# Side-chain edits in a minibinder for dihydrofolate reductase

The target was dihydrofolate reductase from Periweissella.

Target sequence: MIKLIWAEAHNHVIADKGDIPWKLPADQQFFKQLTLNHPIVFGRNTLLSFRGRPLPKRTNIVLSHDTKLEVPAGFTLMHSIEEVMAFAKAQNDDLYVIGGKGIYQSFMPYADELIVTEIDADISGDTQMDAIDLDTWQVVNRVVGTVDEKNIYPHIFKTYQRK

Starting binder sequence: GLTEEERQELLGILAAHEPSDNAHEVQDEIFEAFKKFFPGVPEEDAAEKFEDFVENNLDHFYEKFGTQALVGRPYQ

All structures and binding outcomes described here were predicted computationally, not measured.

## Helix 3 and the C-terminal loop

The first design combined D45A, A47G and Y75E. The binder's Asp45 had formed a salt bridge with target Lys57, Ala47 had rested on target Pro56, and Tyr75 had lain against target Gly18 and Asp19. Predicted affinity fell. No reliable pose emerged, so contacts could not explain the loss.

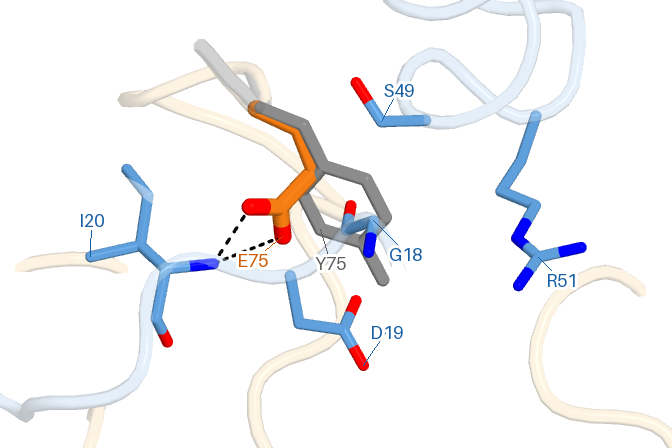
Y75E is shown with the old side chain in gray, the new in orange, and target Gly18, Asp19 and Ser49 among the residues in blue. Here and below, any dashes link polar atoms that lie close in one sampled model; the text goes by what most predictions agree on, which may be fewer bonds.

E55I replaced a glutamate that hydrogen-bonded to the backbone of target Gln29. This design was expected to be a far stronger binder and became the incumbent, the best so far and the basis for further edits. Ile55 packed against target Pro25, Gln28 and Gln29, suggesting that this patch favored nonpolar contact over a hydrogen bond.

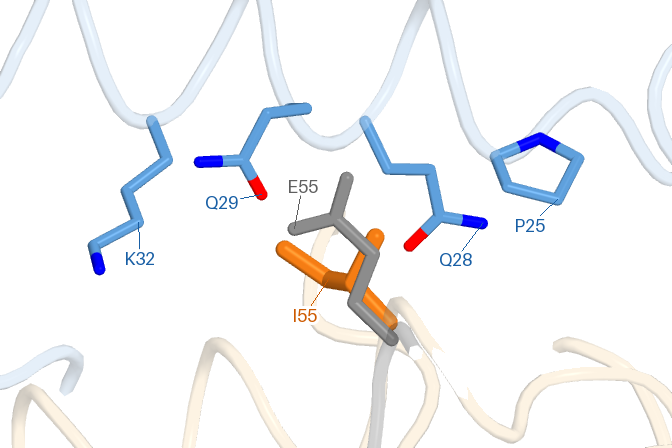
E55I is shown beside target Pro25, Gln28 and Gln29.

Next came D52E, G72D and Y75F. Binder Asp52 had bonded to target Gln29 and Lys32, Gly72 had grazed target Phe31 and Leu55, and Tyr75 had covered target Ala15, Gly18, Asp19 and Asn45. The set was predicted to weaken binding. Glu52 kept both bonds, Phe75 covered less surface, and Asp72 only brushed target Gln28. An unpaired charge near hydrophobic residues may have contributed.

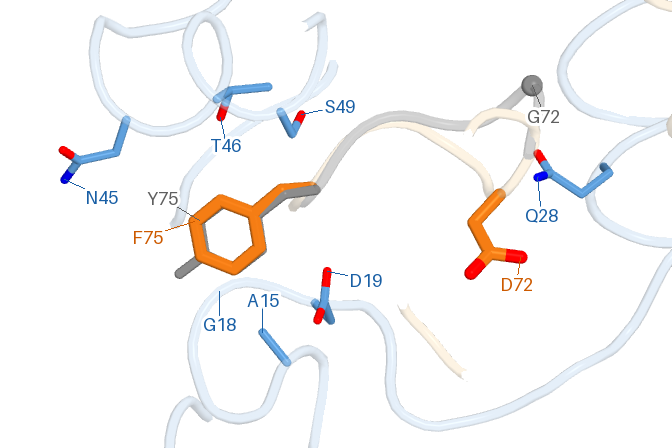
Y75F and G72D appear with target Gly18, Asp19 and Gln28.

D52W alone removed the aspartate's hydrogen bond to target Gln29 and salt bridge to Lys32. It was predicted to be damaging. Trp52 lay across target Gln29, Lys32 and Gln33, while Ile55 slipped off target Pro25. The new packing apparently did not repay these losses.

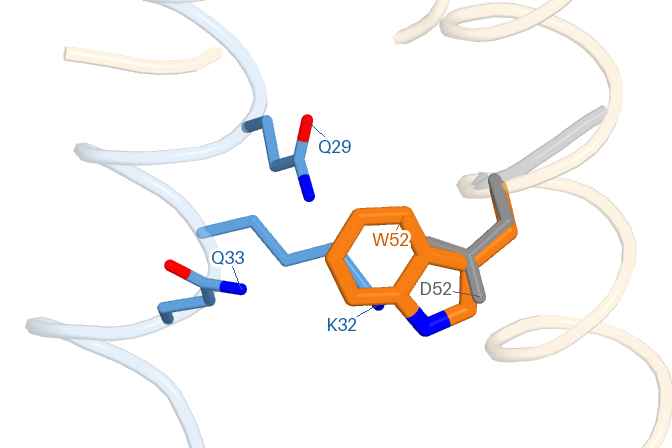
D52W is shown with target Gln29, Lys32 and Gln33.

E44Q, E51D and T67E altered residues that had, respectively, touched target Lys57, paired with Arg58 and hydrogen-bonded to Asp19. Predicted affinity hardly moved, and the incumbent stayed. Gln44 bonded to the backbone of target Lys57, the shorter Asp51 traded its salt bridge for contact with target Pro56, and Glu67 sat near the like charge of target Asp19. Gains and losses may have cancelled.

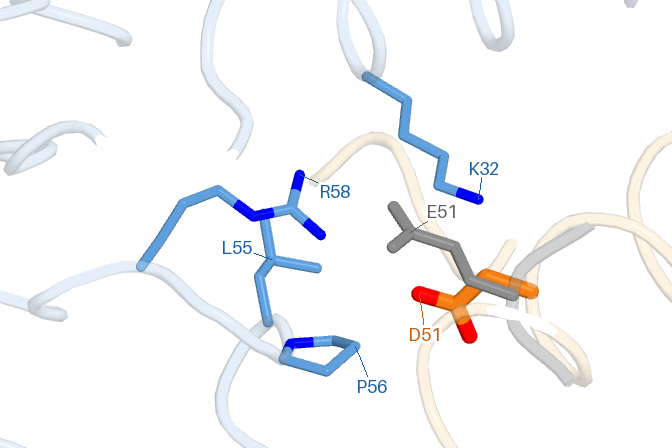
E51D appears among target Lys32, Pro56 and Arg58.

## Around target residues 19 to 28

Y62W and L70N were made together. Binder Tyr62 had leaned on target Lys23, while Leu70 had no consistent partner. Predicted affinity rose, and both edits joined E55I in the incumbent. The larger Trp62 ring reached target Trp22 as well, and Asn70 hydrogen-bonded to target Gln28 and the backbone of Ile20 and Trp22. An amide can both donate and accept hydrogen bonds, which suits exposed backbone, but either edit could have driven the gain.

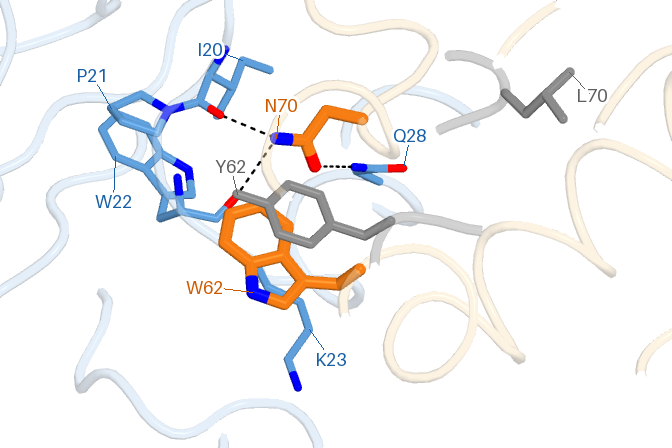
Y62W and L70N are shown with target Ile20, Trp22, Lys23 and Gln28.

E44F and T67Y put rings where Glu44 had bonded to the backbone of target Lys57 and Thr67 to target Asp19. The pair was predicted to destabilize the complex. Phe44 made little contact, and Tyr67 lay on target Asp16, Asp19 and Pro21. Losing the hydrogen bonds possibly outweighed that packing.

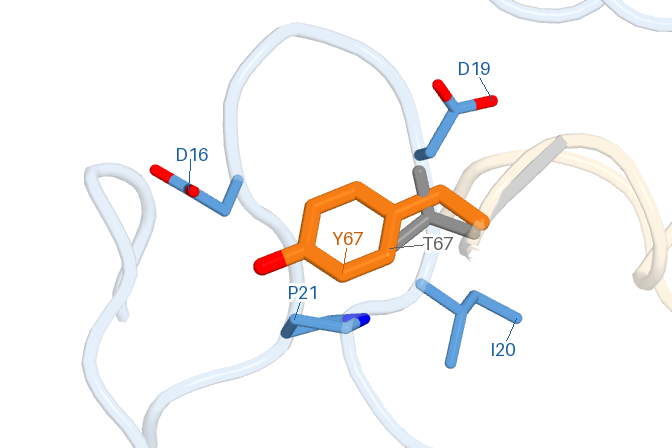
T67Y appears beside target Asp16, Asp19 and Pro21.

W62M and Y75F changed the tryptophan on target Trp22 and Lys23 and the tyrosine that now touched target Ile20. The result was expected to be a weaker binder. Although Phe75 gained contacts, both Met62 and Asn70 lost their hold on target Trp22, hinting that the broad ring had supported this region.

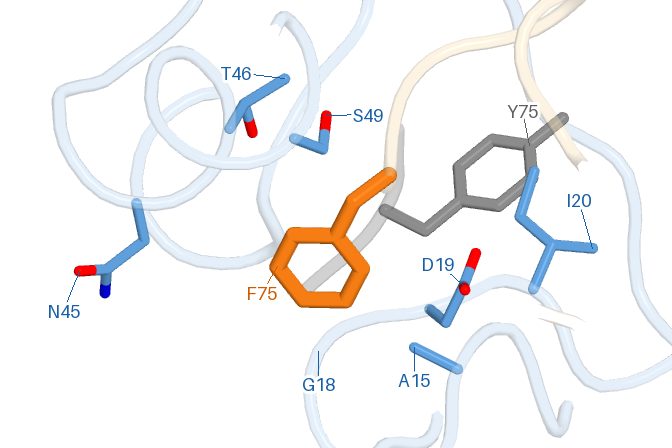
Y75F is shown with target Ala15, Gly18, Asp19 and Asn45.

Another design carried E51D, I55K and R73K. Binder Glu51 had paired with target Arg58, Ile55 had covered the patch around target Pro25, and Arg73 had paired with target Asp27 while touching Ile20 and Phe31. Predicted affinity fell sharply, and the binder could not be placed with confidence. Charging the nonpolar contact at position 55 was one plausible cause, though no contacts could confirm it.

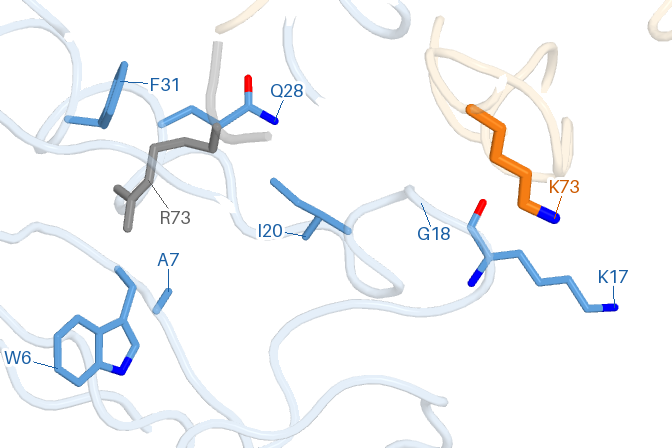
R73K, laid onto the incumbent's pose, appears with target Ile20, Gln28 and Phe31.

## Around target residues 53 to 58

D28W, D59Q and V71Q replaced an aspartate paired with target Arg53, another loosely facing target Lys23 and Lys150, and a valine skimming Arg53. Together they were predicted to weaken binding. Trp28 rested on target Arg53, Gln59 stayed peripheral, and the backbone of Gln71 bonded to target Gln28. The missing salt bridge was a possible cause.

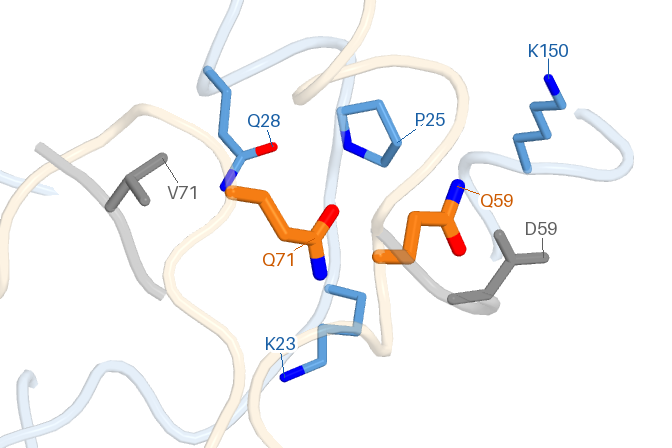
D59Q and V71Q appear near target Lys23, Gln28 and Lys150, with the old binder laid onto the new pose.

Q27A, T67P and G72F followed. Binder Gln27 had hydrogen-bonded to target Arg53 and Thr67 to target Asp19, while Gly72 had scarcely reached target Phe31 and Leu55. The combination was predicted to stabilize the complex, and all three edits entered the incumbent. Both hydrogen bonds disappeared, but Pro67 stayed against target Asp19 and Phe72 settled on target Arg53, Leu55 and Pro56. Filling that largely nonpolar space probably helped, although G72F was never tested alone.

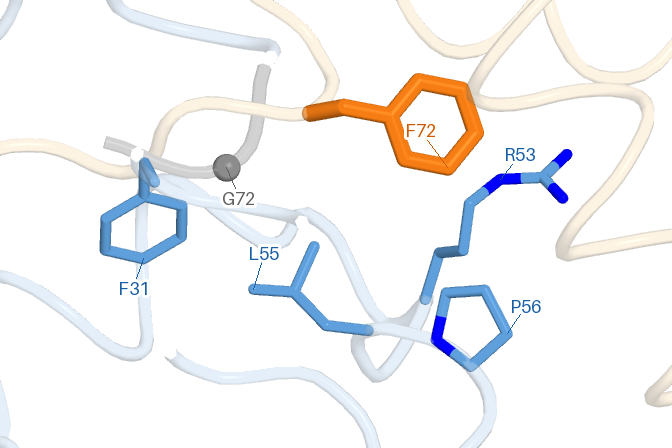
G72F is shown with target Arg53, Leu55 and Pro56.

A47Y enlarged the alanine resting on target Pro56. It was predicted to be tolerated, without benefit, and was not kept. Tyr47 hydrogen-bonded to and packed against target Arg53, but binder Phe72 lost that same arginine, so one contact seemed to replace another.

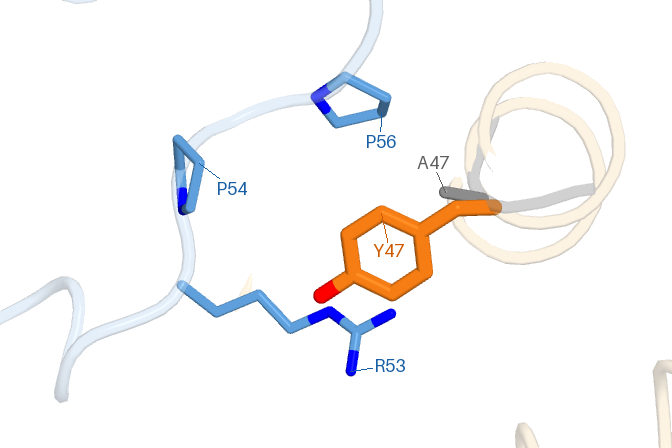
A47Y appears beside target Arg53, Pro54 and Pro56.

D28Q and E51Y neutralized the acids paired with target Arg53 and Arg58. Predicted affinity fell. Gln28 still hydrogen-bonded to target Arg53, and Tyr51 lay against target Lys32, Pro56 and Arg58. Neutral contacts were apparently a poor substitute for at least one of the salt bridges.

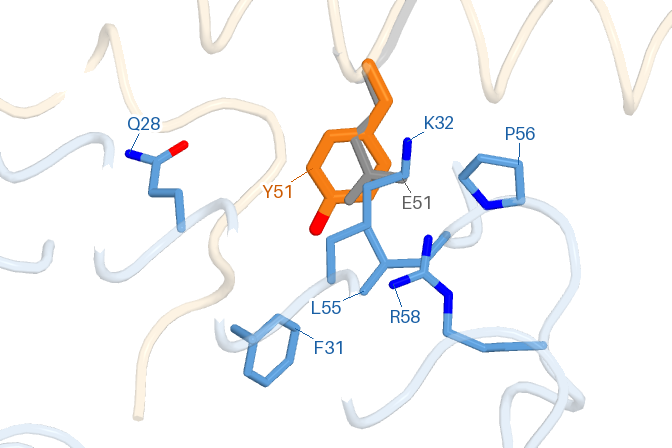
E51Y is shown among target Lys32, Pro56 and Arg58.

## Helix 3 and binder residues 72 to 75

D52W was tried on the newer incumbent, where Asp52 held only its salt bridge to target Lys32. Predicted affinity was essentially unchanged, and the aspartate stayed. Trp52 again covered target Gln29, Lys32 and Gln33. The edit may have cost less here because the Gln29 hydrogen bond was already absent and Ile55 kept its contact with target Pro25.

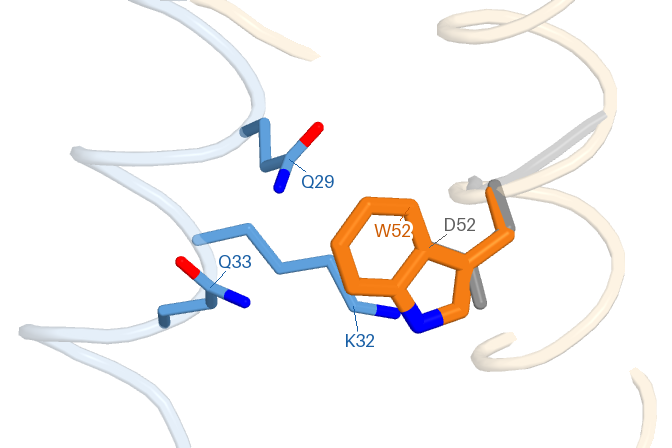
D52W appears with target Gln29, Lys32 and Gln33.

E44Y, D45Q and P74I replaced two acids bonded to target Lys57 and a proline nestled against target Phe50 and Leu55. This design was expected to be a much weaker binder. Tyr44 merely touched target Lys57, Gln45 lost steady contact, and Ile74 met target Ser49 and Phe50 as its neighbor Tyr75 lost contacts. Lost charge pairing, a less rigid loop, or both could have been responsible.

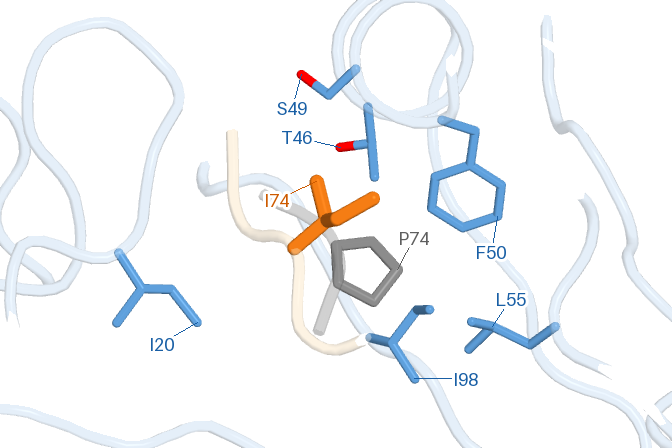
P74I is shown with target Ser49, Phe50 and Leu55.

Y75S removed a ring that touched target Ala15, Gly18, Asn45 and Thr46. The edit was predicted to be tolerated but did not displace the incumbent. Ser75 kept the hydrogen bonds from its backbone to target Thr46 and Ser49 and added one to the backbone of Gly18, suggesting that the ring was dispensable.

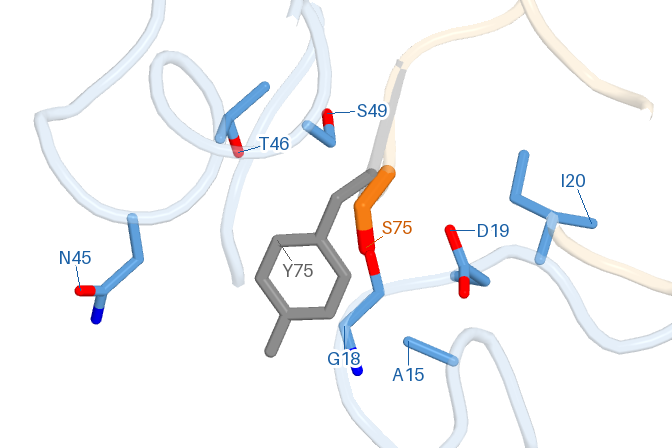
Y75S appears beside target Gly18, Thr46 and Ser49.

F31D, I55N and F72Y were combined. The binder's Phe31 had grazed target Arg53, Ile55 had covered target Pro25, Gln28 and Gln29, and Phe72 had rested on target Arg53, Leu55 and Pro56. The set was predicted to be damaging. Asp31 and Tyr72 gained polar bonds to target Arg53, but Tyr72 left target Leu55 and Asn55 hardly engaged its patch. Lost nonpolar packing was the likely cost.

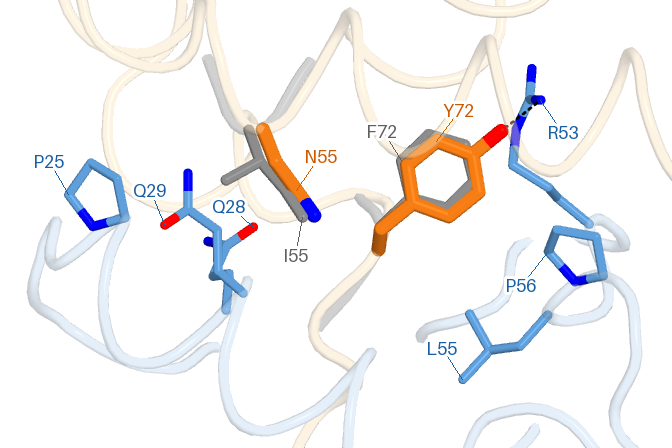
F72Y and I55N are shown with target Pro25, Gln28, Arg53 and Leu55.

## The whole interface

The best design carried Q27A, E55I, Y62W, T67P, L70N and G72F, and was expected to be a far stronger binder than the start.

Final binder sequence: GLTEEERQELLGILAAHEPSDNAHEVADEIFEAFKKFFPGVPEEDAAEKFEDFVINNLDHFWEKFGPQANVFRPYQ

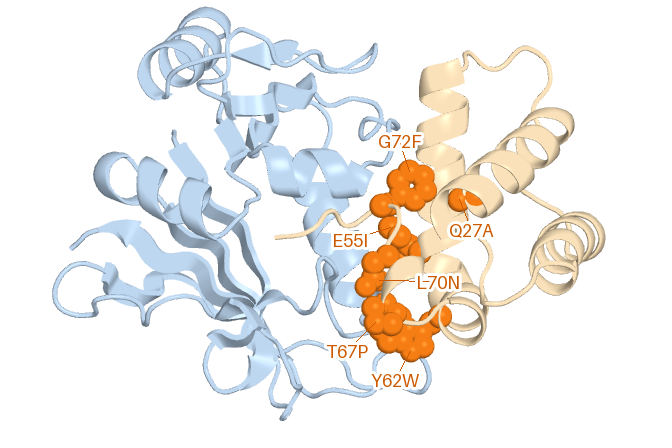
The final complex is shown with the target in pale blue, the binder in pale orange and the edited side chains as orange spheres.

The predictions most clearly favored a nonpolar side chain at binder position 55, where isoleucine met target Pro25, Gln28 and Gln29. As parts of combined edits, they also favored a large aromatic at 62 against target Trp22 and Lys23, an amide at 70 for the nearby target backbone, and phenylalanine at 72 against target Leu55 and Pro56.

Around these contacts, the favored designs kept acids at binder positions 28, 44, 45, 48, 51 and 52, facing target Lys32, Arg53, Lys57 and Arg58. They also kept binder Arg73 and Pro74, while position 75 accepted serine with its backbone bonds intact. The predictions disfavored designs that made position 55 polar, put acids at 72 or 75, or neutralized the partners of target Arg53, Lys57 and Arg58, though all of those edits came in groups. Extra aromatic bulk at 47 or 52 added contacts without raising predicted affinity.